The target was a type II toxin-antitoxin system HicB family antitoxin from Hyphomicrobiales.

Target sequence: MIAMPHVYALVHEERGSFGISFPDFPGCISGGHTLDEAIRRGAKALNFHVAGMVEGGERLPTLRSLDELRADAEFVESLDGGDLALVKFGIPDRCRG

Starting nanobody, numbered sequentially along the chain: QVQLQESGGGLVQAGGSLRLSCAASGNSVSDLDMGWYRQAPGKEREFVAGIVDIFTNYADSVKGRFTISRDNAKNTVYLQMNSLKPEDTAVYYCAAQAPGELGLYWGQGTQVTVSS

Backbone model:
């Protein structure tokens, strides 16, 4: 039994829309008009981002626990006024056939 | 199967512009999540820009200078690169993710060289 990996995301609302970002994957952002849409699109963006990292030869970052994230001052500042989501994503096999 | 072919690379002076093209076959670009990566000598391949659904994403180092776009009629994705710097010198790779697949299809790459 293999559980799909999860990572924490920051979700913020601004004037009736939602943005989502991933502290452990800087530059991976998405959004939507509803919370559900932002999470679904965020997961797609993360799948694409992760695939690019793995297949491009990068190691994935450490997926931090909530306690680890709360110890990061930059994360704490970014979280101010926002919410957390736990987002499932997929990791492709390495580029070996 | 998706095949990708990049074009538009070349030599350009700092401050100049180039437009890279990534022509797709085997699938419509409207159904693909697509992006650009680059790899400078001795460095890891790094994300540059991507289109996932209707959202575009950019690496911090290229925000405001590079624009990714999609042309469904030509089944092509573009990377417009403005205000080029020597640090942008790299091989640029197009990548695509098909629906239901976790892996990516990659092009062969196109060289961009920015001289000072």
């Amino acid at each position: 039994m293999i559980a799909m990996p999860h990572v924490y995301a920051l979700v913020h609302e601004e004037r009736g829309s939602f943005g989502i970002s991933f502290p452990d994957f800087p530059g991976c952002i998405s959004g939507g008009h509803t919370l559900d849409e932002a999470i679904r699109r965020g997961a797609k963006a993360l799948n694409f981002h992760v695939a690019g990292m793995v297949e491009g030869g990068e190691r994935l970052p450490t997926l931090r626990s909530l306690d680890e994230l709360r110890a990061d001052a930059e994360f704490v500042e970014s979280l101010d006024g926002g919410d957390l989501a736990l987002v499932k994503f997929g990791i492709p096999d390495r580029c070996r056939g | 199967q998706v095949q990708l072919q990049e074009s538009g690379g070349g030599l350009v002076q700092a401050g100049g512009s180039l437009r890279l093209s990534c022509a797709a076959s085997g699938n419509s670009v409207s159904d693909l999540d697509m992006g650009w990566y680059r790899q400078a000598p001795g460095k890891e391949r790094e994300f540059v820009a991507g289109i996932v659904d209707i959202f575009t994403n950019y690496a911090d180092s290229v925000k405001g200078r590079f624009t990714i776009s999609r042309d469904n009629a030509k089944n092509t994705v573009y990377l417009q690169m403005n205000s080029l710097k020597p640090e942008d010198t790299a091989v640029y790779y197009c990548a695509a993710q098909a629906p239901g697949e976790l892996g990516l299809y990659w092009g062969q790459g196109t060289q961009v060289t920015v001289s000072s």

All structures and binding outcomes here were computed predictions, and none was backed by experiment.

## Mutant 1: N57L+Q97L

N57L+Q97L was a large loss for predicted binding. In CDR2, Asn57 had hydrogen-bonded to the backbone of target Ile29, while Gln97 in CDR3 lay against target Phe48. The mutant could not be placed reliably on the target. Leucine side chains cannot hydrogen-bond, so removing the amides may have mattered.

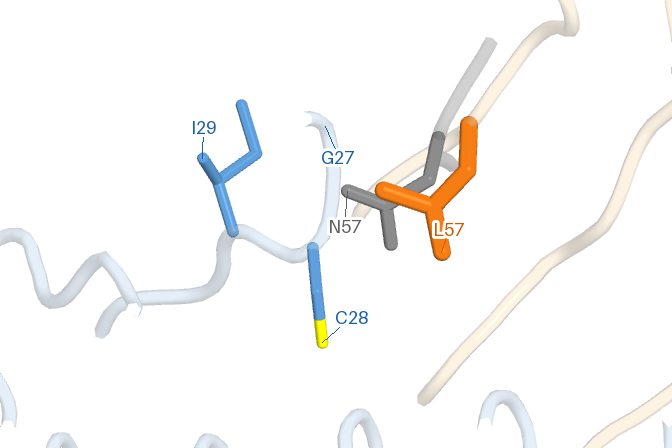
N57L beside target Gly27, Cys28 and Ile29, with the old side chain in gray, the new one in orange and target residues in blue. Here and below, any dashes link polar atoms that lie close in one sampled model; only those that persist from model to model count as bonds in the text.

## Mutant 2: D33E+A95D

For this binder, D33E+A95D severely hindered modelled binding. Asp33 in CDR1 had formed a salt bridge with target Lys44 and touched Phe48, a ring that the binder's Ala95 only grazed. No dependable complex emerged. Glutamate kept the charge but lengthened the side chain, and aspartate may have been costly to bury beside an aromatic ring.

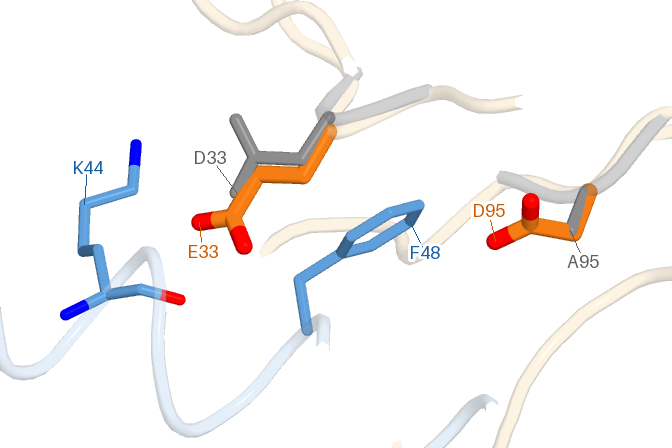
D33E+A95D laid onto the earlier design's pose, near target Lys44 and Phe48.

## Mutant 3: D53L+L104H

Introducing D53L+L104H sharply lowered predicted affinity. Asp53 in CDR2 had paired with target Lys44, and Leu104 in CDR3 had covered target Phe48, Ala51 and Glu55. The mutant's placement was uncertain. Losing a charge partner or putting a polar ring on a largely hydrophobic patch could each explain the result.

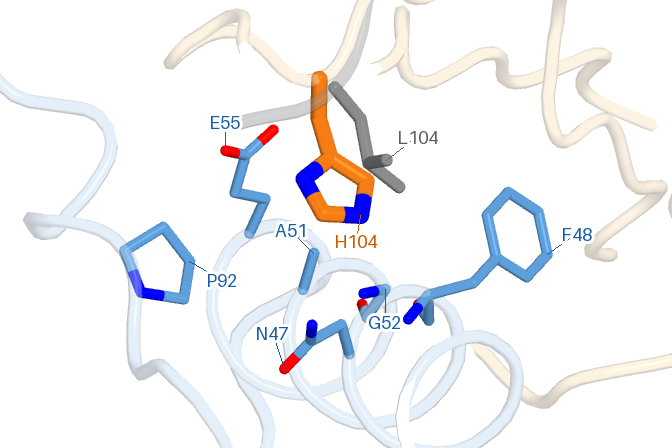
L104H laid onto the earlier design's pose, near target Phe48, Ala51 and Glu55.

## Mutant 4: M34E+V52W

With M34E+V52W, the binder was predicted to bind far worse, and its position on the target was unresolved. Val52 in CDR2 had nestled against target Lys44, Ala45 and Phe48, where tryptophan probably lacked room. The binder's Met34 had hardly reached the target, but this position usually faces the nanobody core, where a charge is unwelcome.

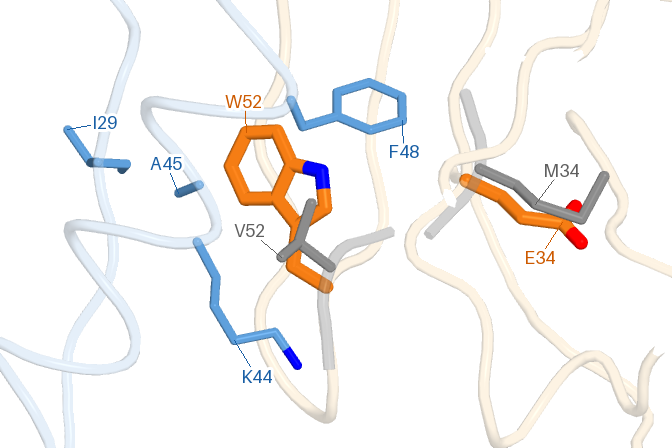
V52W and M34E near target Lys44, Ala45 and Phe48.

## Mutant 5: G50A+G103S

For the G50A+G103S mutant, computed affinity rose above that of the starting design. Neither glycine had made much contact. Ala50 in CDR2 now set a methyl group against target Phe48, while Ser103 in CDR3 hydrogen-bonded to target Glu55 and touched target Arg96. Either small addition could have helped, and both were carried forward.

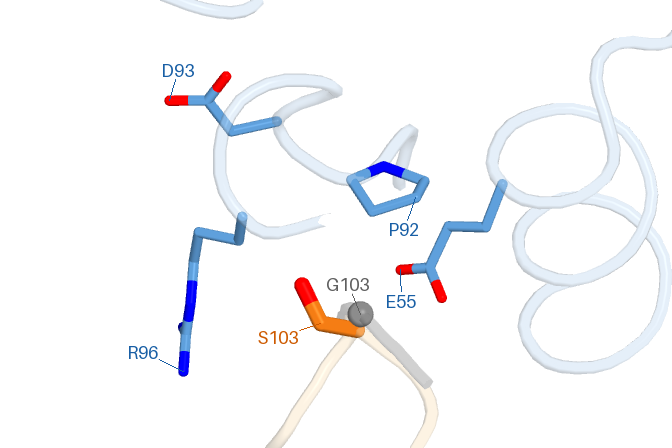
G103S near target Glu55, Pro92 and Arg96.

## Mutant 6: V52Y+A96Y

V52Y+A96Y was a heavy loss for predicted binding. The binder's Tyr52 retained only target Ala45, giving up valine's contacts with Lys44 and Phe48, and Tyr96 in CDR3 merely brushed Phe48. A new salt bridge from binder Asp53 to target Arg41 did not compensate. As with tryptophan, a large ring seemed to fit position 52 poorly.

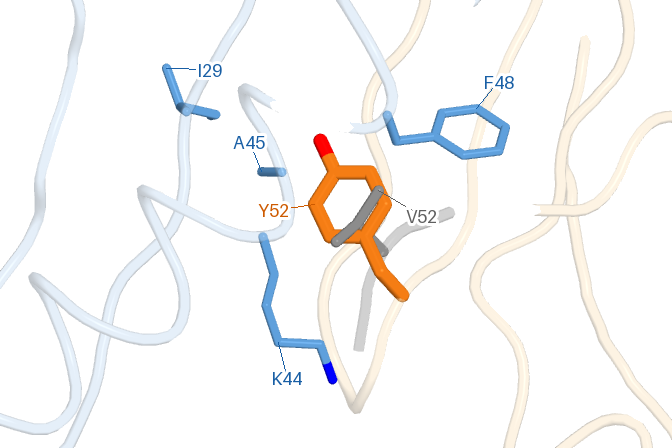
V52Y near target Lys44, Ala45 and Phe48.

## Mutant 7: D33P+Y58L

D33P+Y58L helped this binder's modelled binding, and the mutant became the best design so far. Pro33 gave up aspartate's salt bridge but laid its nonpolar ring against target Lys44 and Phe48. Binder position 58 made no lasting contact with either side chain.

Elsewhere, binder Asp53 gained a salt bridge to target Arg41, and Ala95 and Gln97 reached target Phe48 and Asn47, respectively, although Ser103 lost its hydrogen bond. Proline may have settled CDR1, but its effect was not separated from that of Leu58.

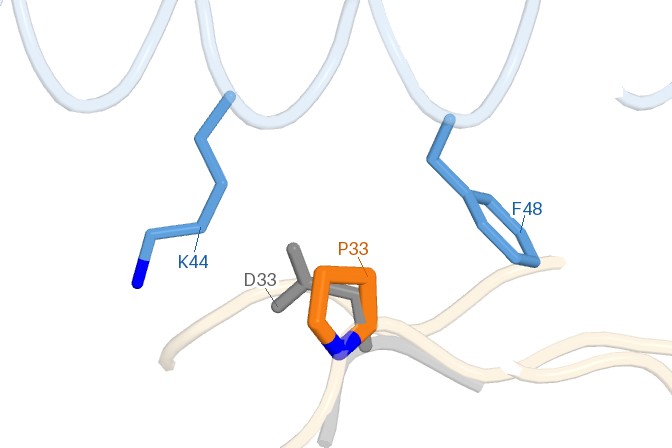
D33P beside target Lys44 and Phe48.

## Mutant 8: L102N+S103T

Introducing L102N+S103T into CDR3 lowered predicted affinity. Asn102 still met target Gly90 and Pro92, and Thr103, like the serine, only skimmed target Glu55 and Pro92. The contacts did not explain the decline, though a polar amide would plausibly suit that nonpolar loop less well than leucine.

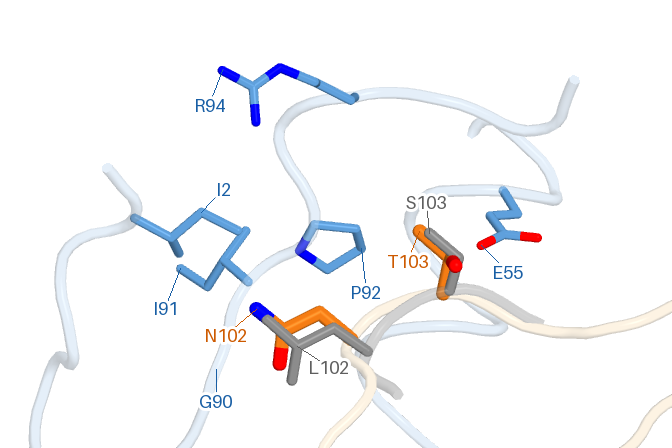
L102N+S103T near target Glu55, Gly90 and Pro92.

## Mutant 9: A50G+I54G

As for A50G+I54G, the binder was expected to bind about as well as before, and the pair was not kept. Gly50 largely withdrew from target Phe48, while neither isoleucine nor glycine at binder position 54 held a contact. Binder Asp53 also lost its salt bridge to target Arg41. Neither that bridge nor the Ala50 methyl appeared essential.

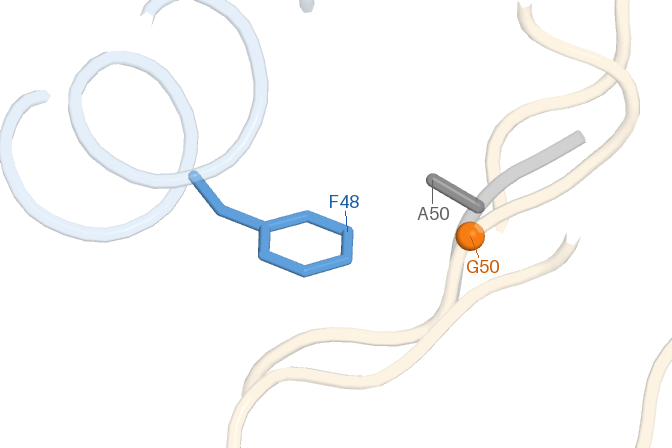
A50G beside target Phe48.

## Mutant 10: A95V+A96L

For the A95V+A96L mutant, computed affinity stayed level with the best design so far, which was retained. At the base of CDR3, Val95 touched target Phe48 as alanine had, and Leu96 remained marginal to it. The extra hydrophobic bulk was tolerated but found no new partner.

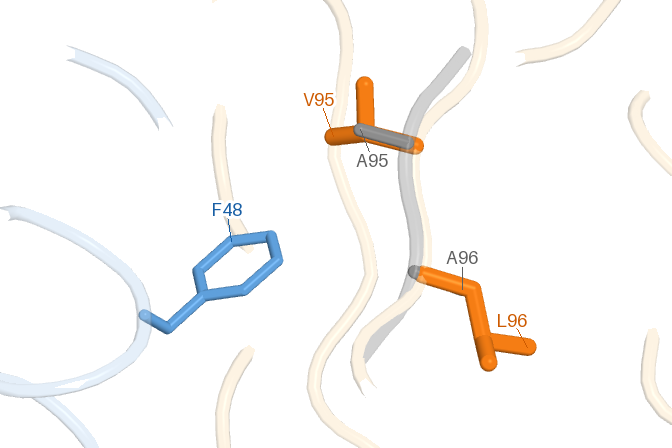
A95V+A96L beside target Phe48.

## Mutant 11: P33G+N57L

P33G+N57L was a loss for predicted binding. The binder's Gly33 lost target Lys44 and most of its contact with Phe48. Asn57, which by now hydrogen-bonded to the backbone of target Gly27, became a leucine that simply rested on target Cys28. Both the proline's packing and the amide's bond were gone, so either could have been responsible.

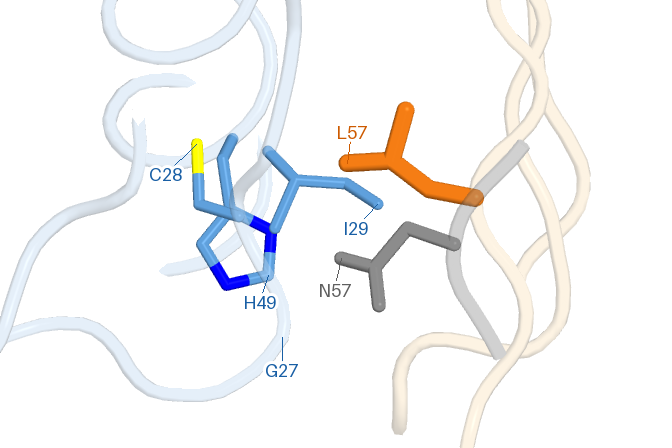
N57L near target Gly27, Cys28 and Ile29.

## Mutant 12: F55W+L102P

For this binder, F55W+L102P hindered modelled binding. Trp55 in CDR2 kept phenylalanine's contacts with target Ser30 and Gly31, added Ile29, and hydrogen-bonded to the Ser30 backbone. In CDR3, Pro102 kept target Pro92 but lost Gly90. The shorter, stiffer proline may have outweighed any gain, although tryptophan was never tested alone.

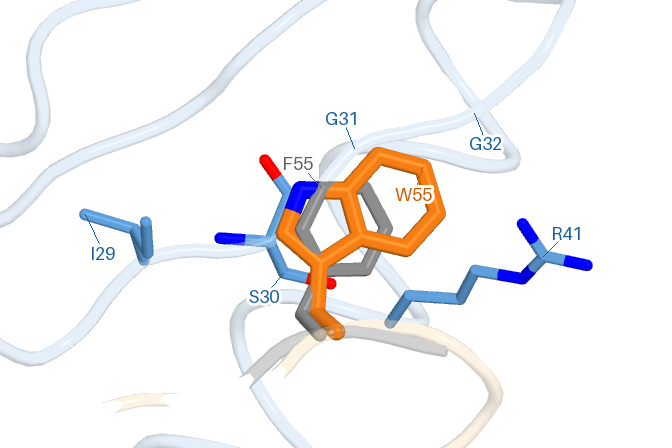
F55W beside target Ile29, Ser30 and Gly31.

## Mutant 13: F55Y+Q97F

Introducing F55Y+Q97F greatly lowered predicted affinity. The binder's Tyr55 lay on target Ser30 and Gly31 just as phenylalanine had. Phe97 touched target Asn47, Phe48 and Ala51 but could not reproduce glutamine's hydrogen bond to the Phe48 backbone. Binder Arg45, Asn57 and Trp106 also lost packing, suggesting that the added bulk disturbed the wider fit.

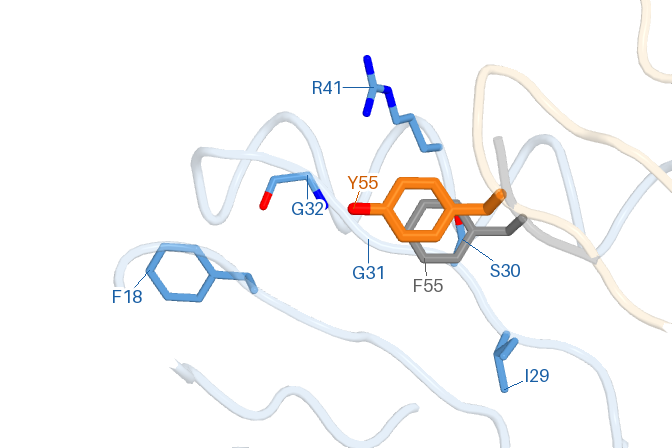
F55Y near target Ile29, Ser30 and Gly31.

## Mutant 14: I54E+T56Y

With I54E+T56Y in CDR2, the binder was predicted to bind better, and this became the best design so far. Where isoleucine had held no contact, Glu54 formed a salt bridge with target Arg41. Tyr56, like threonine, only grazed target Ile29. A second acid facing the basic Arg41 and Lys44 patch was the likelier explanation, though both substitutions were carried forward together.

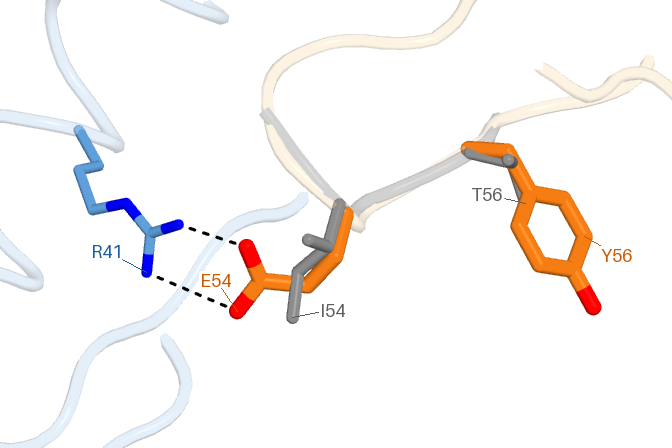
I54E+T56Y near target Arg41.

## Mutant 15: F55V+N57G

For the F55V+N57G mutant, computed affinity fell. The binder's Val55 reached target Ile29 and Ser30 but no longer Gly31, and Gly57 lost the hydrogen bond to target Gly27. Glu54 also parted from target Arg41. The smaller side chains apparently loosened CDR2, and new framework contacts, including a bond from Tyr37 to the backbone of target His49, did not make up for it.

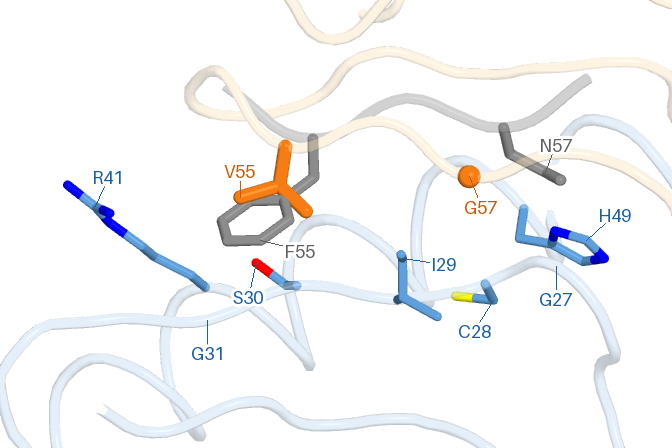
F55V+N57G near target Gly27, Ile29, Ser30 and Gly31.

## Mutant 16: V52I+L102P

V52I+L102P was a large loss for predicted binding. The binder's Ile52 kept target Lys44 and Ala45 but lost Phe48, and Pro102 again lost target Gly90. Binder Pro33 and Asp53 no longer packed against Lys44 either. Even one extra carbon at position 52 may have displaced its neighbours, although the proline could also have contributed.

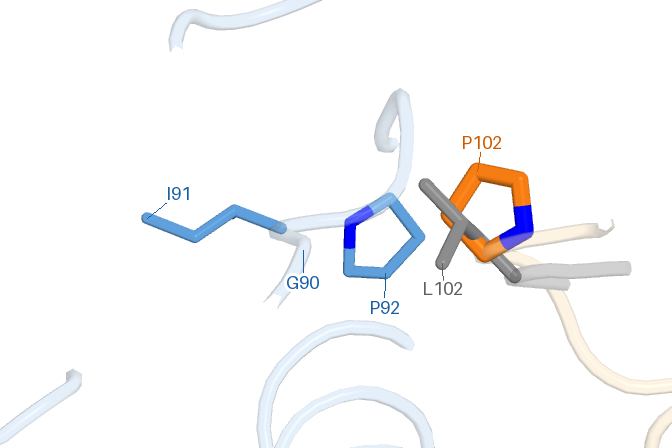
L102P beside target Gly90, Ile91 and Pro92.

## Mutant 17: G35P+F55G

G35P+F55G badly hindered this binder's modelled binding, leaving no trustworthy arrangement of the two proteins. Glycine removed the binder ring that had covered target Ile29, Ser30 and Gly31. Binder Gly35 had scarcely met target Phe48, but a proline there could have distorted the nanobody's own strand.

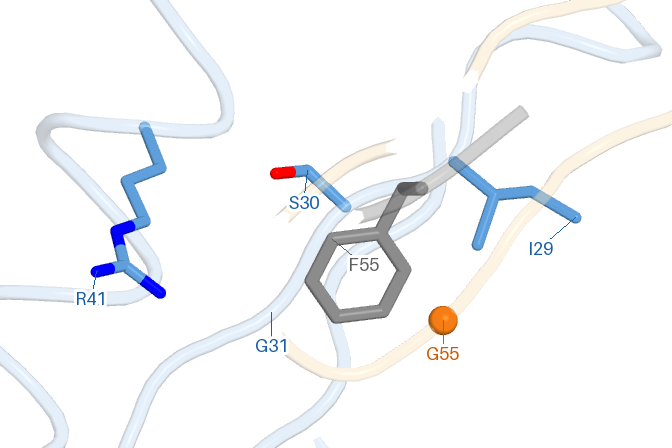
F55G beside target Ile29, Ser30 and Gly31.

## Mutant 18: N57Q+A96M

Introducing N57Q+A96M lowered predicted affinity. The binder's Gln57 still touched target Gly27, but its longer side chain hydrogen-bonded to target His49 instead of the Gly27 backbone. Met96 remained at the fringe of target Phe48. Since leucine at binder position 96 had been tolerated, the altered amide reach was the more likely cause.

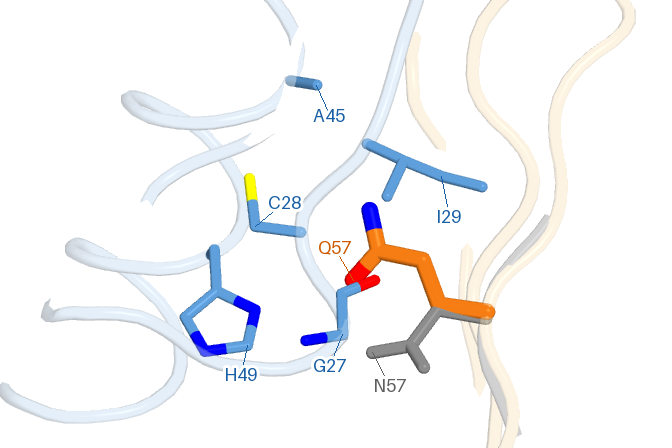
N57Q near target Gly27 and His49.

## Mutant 19: G35I+A95N

As for G35I+A95N, the binder was predicted to bind much worse, and it adopted a different pose. Binder Gly35 and Ala95 had both lain at the edge of target Phe48. Ile35 now met target Gly27, and Asn95 had no stable partner. Bulk or polarity near Phe48 may have made the original arrangement unfavorable.

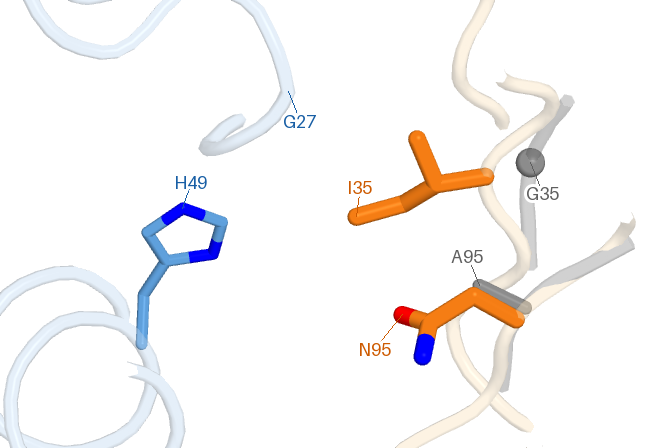
G35I+A95N near target Gly27 and His49, with the old binder laid onto the new pose.

## The final design and the target's preferences

The best design overall was mutant 14, carrying D33P+G50A+I54E+T56Y+Y58L+G103S. It was predicted to bind far better than the starting nanobody, with a confidently modelled interface.

Final sequence: QVQLQESGGGLVQAGGSLRLSCAASGNSVSDLPMGWYRQAPGKEREFVAAIVDEFYNLADSVKGRFTISRDNAKNTVYLQMNSLKPEDTAVYYCAAQAPGELSLYWGQGTQVTVSS

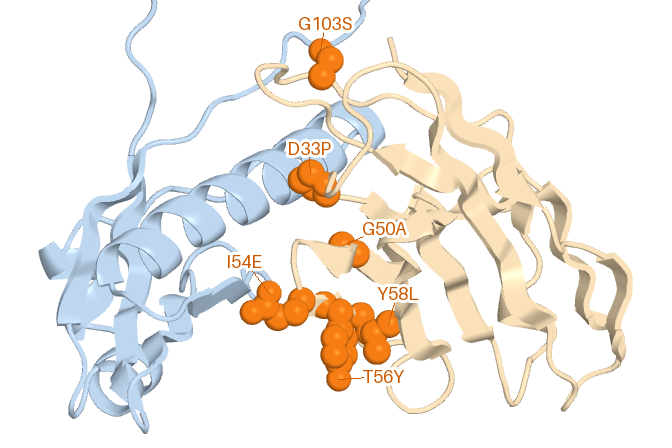
The whole final complex, with the target in pale blue, the binder in pale orange and side chains that differ from the start as orange spheres.

Because substitutions always came in pairs, the preferences at single positions remained inferences. The predictions favored compact, nonpolar side chains around target Phe48, supplied by binder Pro33, Ala50 and Val52, with Leu104 extending across to target Ala51 and Glu55. Beside this patch, they favored acids at binder positions 53 and 54, with Asp53 pairing with target Arg41 and Lys44, and Glu54 with Arg41.

Around that center, the models favored Phe55 over the target strand from Ile29 to Gly31, and Leu102 against the target loop at Gly90 and Pro92. They also favored amides able to reach the target backbone, Asn57 at Gly27 and Gln97 at Phe48. In the framework, Tyr37 on target Gly52 and Trp106 bonding to target Glu55 completed the interface, though neither was varied.

The predictions argued against anything larger than valine at binder position 52, against replacing Phe55, Leu102 or either amide, and against proline or bulk at position 35. They also disfavored polar or charged replacements near target Phe48 at binder positions 34, 95 and 104.